# Fitting a Helical Minibinder to a PIN Domain

Our target is a PIN domain-containing protein from Candidatus Pacearchaeota. The site is a mostly helical surface, where a hydrophobic patch is bordered by lysines. Every structure and binding effect we discuss is computed, and none has been tested experimentally.

Here is the target: MVCLDSDVLINFLRKDAKTILLFGNLKSRKETLSITSINSFELIKGISRSSNMNQAQVLKFLSNFKIYDFNFDSSKKAADIFNDLKSKGEIIELPDIMIASIVIANNERLITKNINHFERISGLNVSDI

And here is the starting binder, 65 residues long: QSSSEIEAIIAALVEILYDAVQRMYDNDDDDDDFQELLEELEKLVEKLEKLEEEEEEEAERRRRQ

Structure prediction before any mutation:
């Protein structure tokens, strides 16, 4: 199973060729696709004001994914990630820390277009598209 | 082929494959034509990237002359 970051989802909806290839290859391999609840929040929030898609279309799209929640286990991972990055003088956005913590807690692999945001997080299995 | 011709073919394949991927997730069906089109898109994207790299290298050489 593979976990997809918000930028991957957004670029698929925008018909980015490399992202279409990714989804096509994952479907051909019968990979189950997942996201975090943080990613679902980011997509749903984006349709409230300026999305080209209505809410029903976004919810239909999101229904294709297993959604992992932020919970007690991932909160402990998020605190560890935050403290590790702080000790190194690294600054990473809180949503990215929460996404990473969920992915680590569920032993998943993250695919993102922002690999430089995540590559500094120890214990995260992450790849670019 | 020129990079603009390749881009036009990519755009057409992207439309077809986007619709196909959506249908496959809805119906969980596989299609032999889908796989062939996916492989063609992958080859064209790689070819376009190589042409863009060659253009960047040529532009860099001209700036250094």
């Amino acid at each position: 199973m593979v976990c997809l970051d918000s930028d991957v989802l957004i670029n698929f909806l925008r018909k980015d060729a490399k992202t279409i290839l990714l989804f096509g290859n994952l479907k051909s391999r019968k990979e189950t696709l997942s996201i975090t609840s943080i990613n679902s929040f980011e997509l749903i929030k984006g349709i409230s004001r300026s999305s080209n898609m209505n809410q029903a279309q976004v919810l239909k799209f999101l229904s294709n994914f297993k959604i992992y929640d932020f919970n007690f286990d991932s909160s402990k991972k998020a605190a560890d990630i935050f403290n590790d990055l702080k000790s190194k003088g690294e600054i990473i956005e809180l949503p990215d820390i929460m996404i990473a913590s969920i992915v680590i807690a569920n032993n998943e692999r993250l695919i993102t277009k922002n690999i430089n945001h995540f590559e500094r997080i120890s214990g995260l299995n992450v790849s670019d598209i | 082929q020129s990079s603009s011709e390749i881009e036009a073919i990519i755009a057409a394949l992207v439309e077809i494959l986007y619709d196909a991927v959506q249908r496959m997730y809805d119906n969980d069906d596989d299609d032999d034509d889908f796989q062939e089109l996916l492989e063609e898109l992958e080859k064209l994207v790689e070819k376009l990237e190589k042409l863009e790299e060659e253009e960047e290298e040529e532009a860099e050489r001209r700036r250094r002359q």

The binder lays two helices across the site. The first covers target Phe12, Lys15, Ala17, Ile20 and Phe23. The second runs over target Lys18, Leu21, Gly24 and Ser28, and the loop between them meets target Lys27. We compare each variant with the best design so far, which we call the reference.

## The faces of the two helices

We begin with Y18E, which is predicted to bind far worse than the starting design. Binder Tyr18, in the first helix, rests against target Phe12, Lys15 and Ile20. With glutamate there, the binder cannot be placed reliably. A charge might seem to suit the nearby lysine, but glutamate probably cannot replace a broad ring on this nonpolar surface.

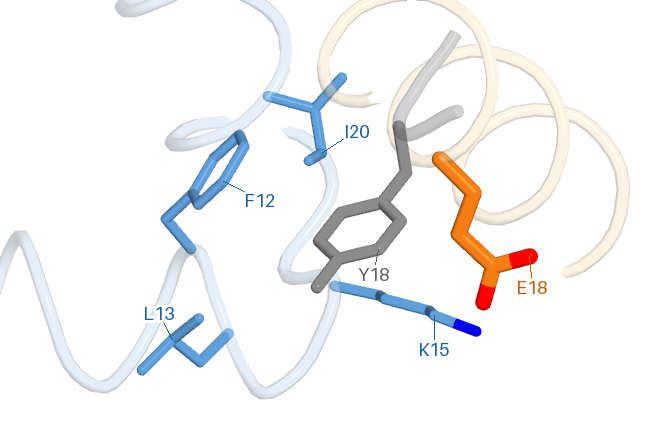
Y18E is overlaid on the reference pose near target Phe12, Lys15 and Ile20, with the old side chain gray, the new one orange and target residues blue. Only one of the repeated predictions is pictured each time, with dashes for its possible hydrogen bonds; the text follows the consensus of the predictions, so the two can differ.

In the second helix, L41Q is expected to reduce affinity sharply. Binder Leu41 meets target Leu21, and the glutamine variant has no dependable binding arrangement. A likely reason is that burying an amide takes away its hydrogen bonds to water, and a leucine side chain offers none in return.

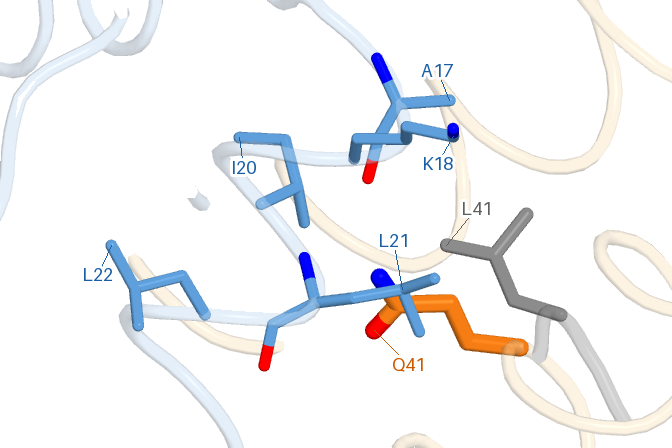
L41Q is overlaid on the reference pose beside target Ala17, Ile20 and Leu21.

F34M is inferior by the score. Binder Phe34, early in the second helix, lies over target Gly24, whose lack of a side chain leaves room for a flat ring. Methionine finds no lasting contact, and the binder shifts. Binder Val21 gains target Ile20 and Gly24, but binder Gln35 loses its hydrogen bond to target Ser28, and binder Leu38 leaves target Leu21. The ring may help seat the whole helix.

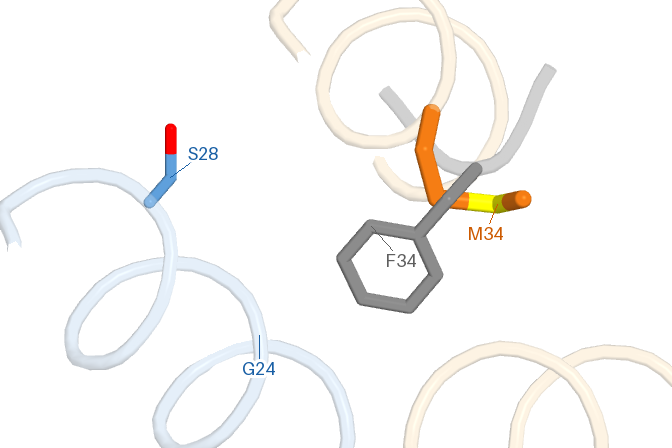
F34M is shown with target Gly24 and Ser28.

Back in the first helix, E15R+Y18E is computed to be strongly unfavorable. Binder Glu15 lies along target Lys15 and forms a salt bridge with it, next to the patch that binder Tyr18 covers. This variant puts a positive charge by that lysine and removes the ring, and its placement becomes uncertain. Since Y18E alone has a similar effect, we cannot tell what the arginine adds.

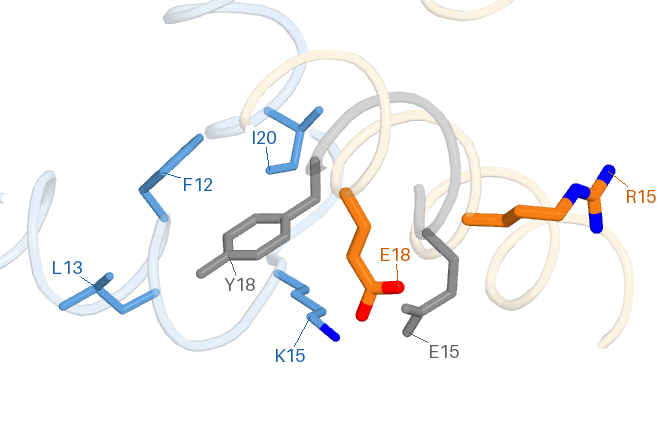
E15R+Y18E is overlaid on the reference pose near target Phe12, Lys15 and Ile20.

Next comes V14Q, which is predicted to diminish binding. Binder Val14 sits against target Lys15 and Ala17, whereas glutamine keeps hold of neither. Binder Leu17 and Val21 settle onto target Ile20, but binder Gln22 loses target Phe12, and the second helix gives up its hydrogen bond to target Ser28. A compact nonpolar side chain seems to fit this part of the first helix better than a long polar one.

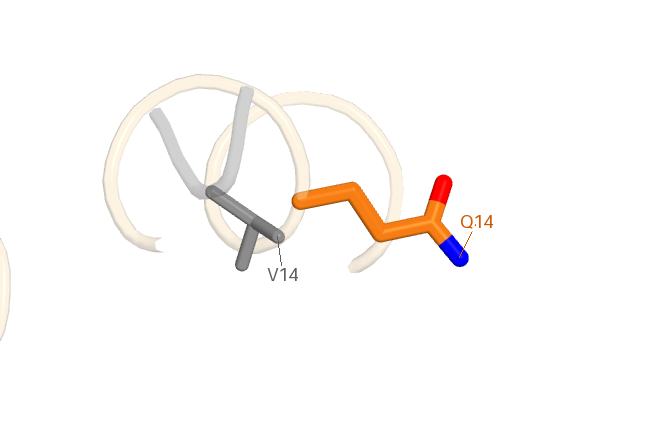
V14Q is shown with the earlier binder overlaid on the new pose.

## The loop and its flanking helices

In the loop, M24F is expected to reduce affinity. Binder Met24 leans on target Lys27, and so does the phenylalanine, so the contacts do not explain the difference. Perhaps a rigid ring is harder to accommodate where the chain turns.

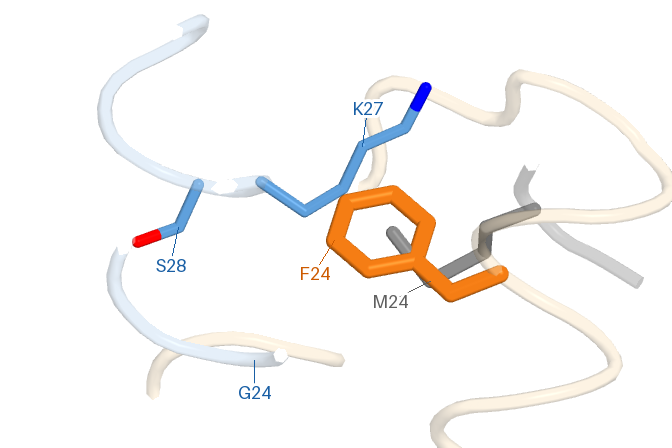
M24F is shown with target Gly24, Lys27 and Ser28.

The pair Y18E+F34N is far inferior by the score. Each binder helix loses an aromatic ring: Tyr18 from the patch around target Phe12, and Phe34 from above target Gly24. No convincing complex emerges. Both replacements are polar, but Y18E could account for the result without any help from the asparagine.

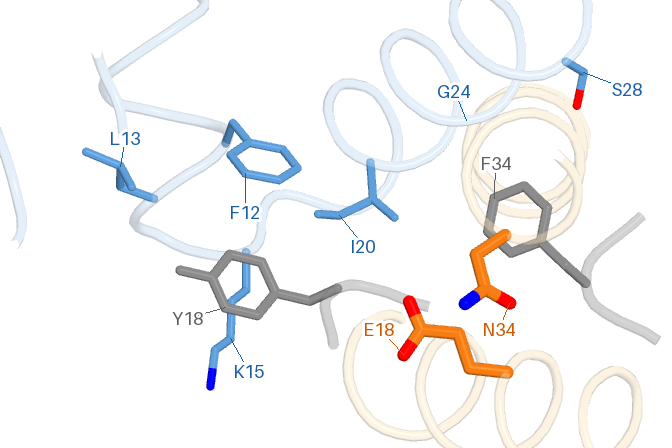
Y18E+F34N is overlaid on the reference pose near target Phe12, Lys15, Ile20 and Gly24.

With E15Y+E42R, the design is predicted to bind much worse. In the reference, binder Glu15 pairs with target Lys15, and binder Glu42, in the second helix, touches target Leu21. The variant's position is unresolved. Removing two negative charges and adding a positive one may suit this lysine-rich site poorly, though we cannot separate the mutations.

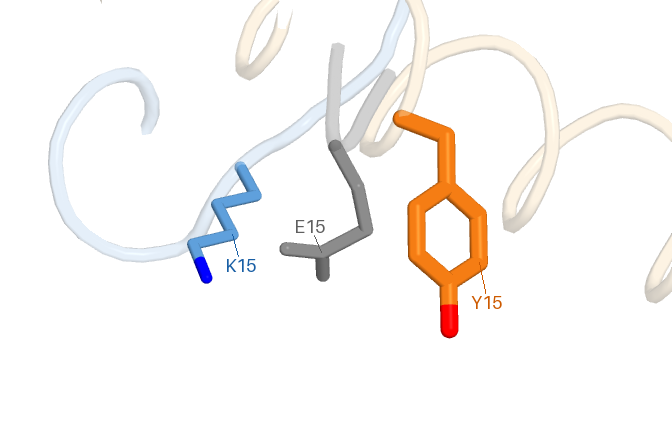
E15Y is overlaid on the reference pose beside target Lys15.

M24D+F34H is computed to be highly unfavorable. Binder Met24 and Phe34 present nonpolar surfaces to target Lys27 and Gly24, respectively, and with their replacements the model gives no trustworthy placement. Aspartate is costly to remove from water, and histidine is a smaller, more polar ring than phenylalanine. Either could be responsible.

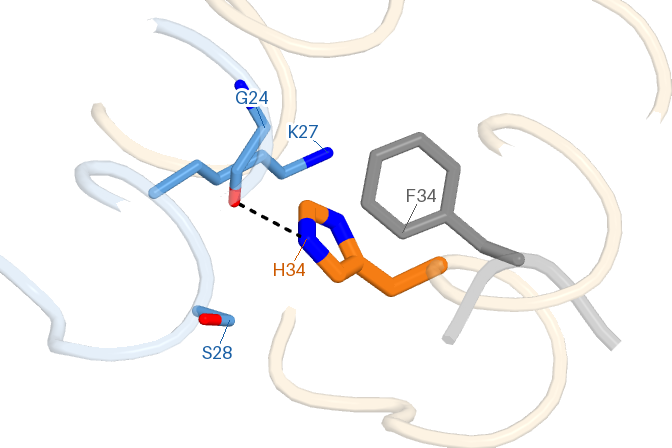
F34H is shown with target Gly24, Lys27 and Ser28.

Now take M24T, which is predicted to boost binding. Unlike methionine, binder Thr24 makes no sustained contact with the target. Instead, target Lys27 gains a backbone hydrogen bond with binder Arg23 and packing from binder Phe34. There are losses too: binder Tyr25 leaves target Leu33, and binder Asp28 and Asp30 lose their salt bridges to target Lys27 and Lys30.

Our inference is that a small, neutral residue lets the loop settle differently, so a position can matter through its neighbors. M24T is carried forward as the new reference.

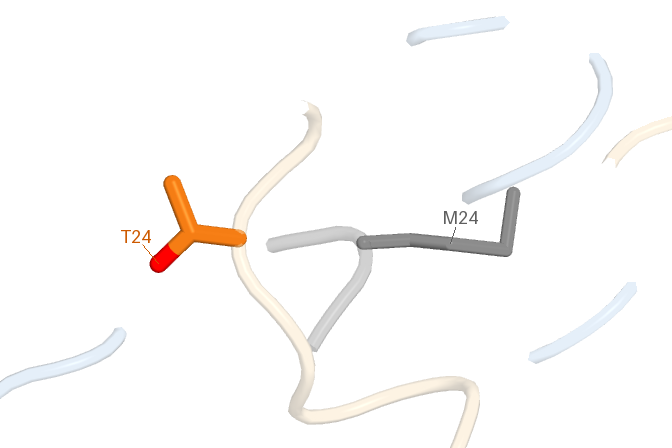
M24T is shown with the earlier binder overlaid on the new pose.

## Around target Ala17, Ile20 and Leu21

On this background, L41V is expected to reduce affinity greatly. Binder Leu41 reaches target Leu21, while the valine variant has no well-defined bound position. Valine is nonpolar, but it is shorter and less suited to a helix. Together with L41Q, this suggests that the position needs leucine's shape as well as its hydrophobicity.

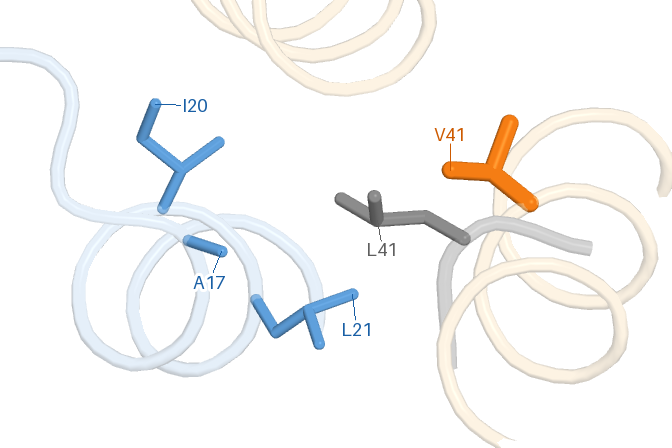
L41V is shown with target Ala17, Ile20 and Leu21.

L17V+V45I, with one mutation in each helix, is superior by the score. Binder Leu17 only grazes target Ile20, whereas Val17 packs against it. Binder Ile45 keeps valine's contacts with target Lys18 and Leu21 and also reaches Ala17. One side chain shrinks and the other grows, plausibly giving a closer hydrophobic fit, although neither is tried alone. Both join M24T in the reference.

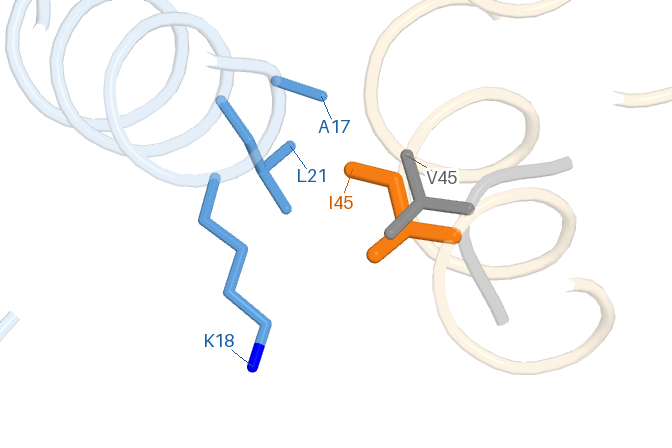
V45I is shown with target Ala17, Lys18 and Leu21.

Earlier in the first helix, I10Y is predicted to diminish binding severely. Binder Ile10 just brushes target Ala17, and tyrosine makes fuller contact there. The binder's loop also gains packing on target Lys27 and Leu33. However, binder Val14, one turn along, loses target Lys15, Ala17 and Ile20. The large ring may prop the helix away from the surface, gaining its own contact at a neighbor's expense.

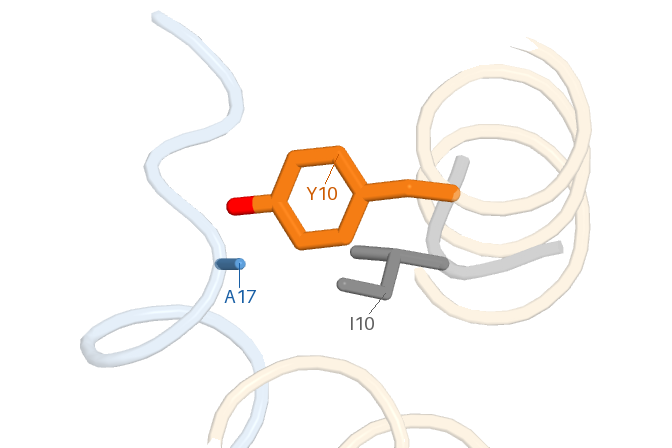
I10Y is shown with target Ala17.

## Around target Phe12

I10S+Y18F is computed to be very unfavorable. In the reference, binder Ile10 sits at the edge of target Ala17, and binder Tyr18 covers target Phe12, Lys15 and Ile20. The variant cannot be positioned with confidence. Phenylalanine keeps the ring but lacks the hydroxyl, while serine removes nonpolar bulk and may weaken the helix. This pair therefore does not establish that the hydroxyl is needed.

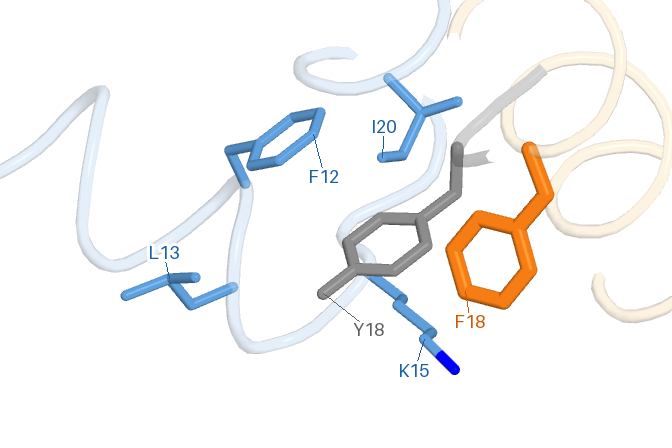
Y18F is overlaid on the reference pose near target Phe12, Lys15 and Ile20.

Y18E, now made on the current reference, is again predicted to bind far worse. Binder Tyr18 still lies against target Phe12, Lys15 and Ile20, and glutamate again leaves the complex uncertain. The retained mutations apparently do not make up for a charge in place of that ring.

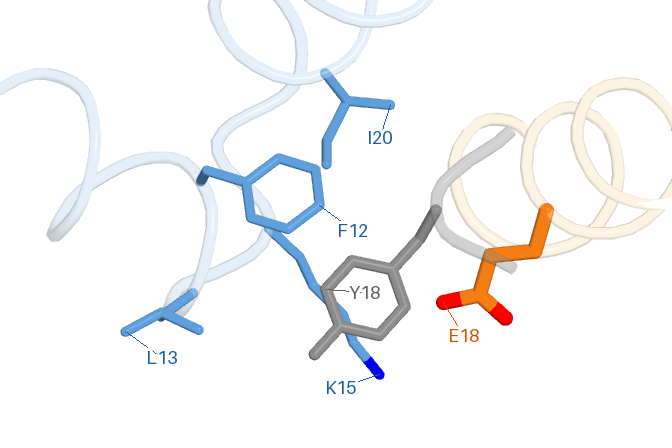
Y18E is overlaid on the reference pose beside target Phe12, Leu13, Lys15 and Ile20.

Q22A+L37H is expected to reduce affinity by a wide margin. Binder Gln22 ends the first helix against target Phe12, while binder Leu37, in the second, has no regular partner on the target. No reliable arrangement is found for the variant. Alanine may be too short to reach the ring, or histidine may disturb the binder's own fold.

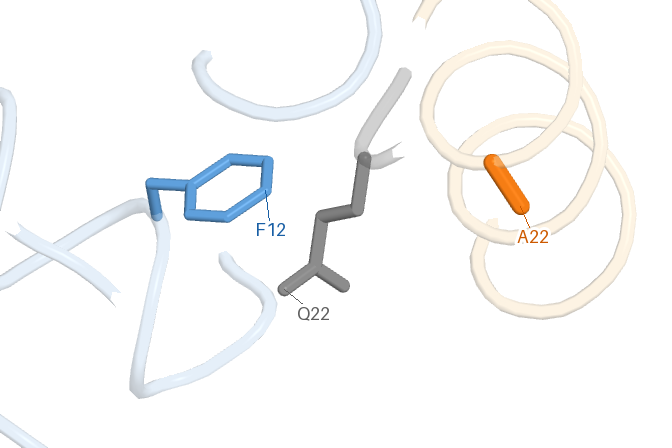
Q22A is overlaid on the reference pose beside target Phe12.

## The whole interface

The best design overall carries L17V+M24T+V45I. It is predicted to bind far better than the starting design, and its interface is modeled with confidence.

Here is its sequence: QSSSEIEAIIAALVEIVYDAVQRTYDNDDDDDDFQELLEELEKLIEKLEKLEEEEEEEAERRRRQ

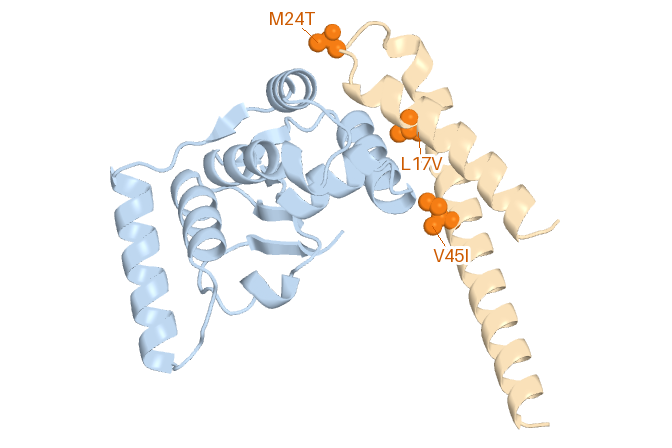
The final complex shows the target in pale blue and the binder in pale orange, with the side chains changed by L17V+M24T+V45I as orange spheres.

So what does this target want? The predictions favor a closely fitted hydrophobic face. On the binder's first helix, that means an aromatic Tyr18 against target Phe12, Lys15 and Ile20, surrounded by compact valines at 14, 17 and 21. On the second, it means Phe34 over target Gly24, with binder Leu38, Leu41 and Ile45 around target Leu21. In the loop, small, neutral threonine is preferred at 24.

Around that face, the best model pairs binder Glu15, Asp31 and Glu49 with target Lys15, Lys30 and Lys18, respectively. Hydrogen bonds link binder Arg23 to target Lys27 and binder Gln35 to target Ser28, though no variant isolates these polar contacts.

The predictions argue against polar replacements at binder positions 14 and 41, a negative charge at 18, a shorter side chain at 41, loss of the ring at 34, and bulky rings at 10 or 24. More tentatively, they favor keeping the binder's rim acidic where it faces the target's lysines.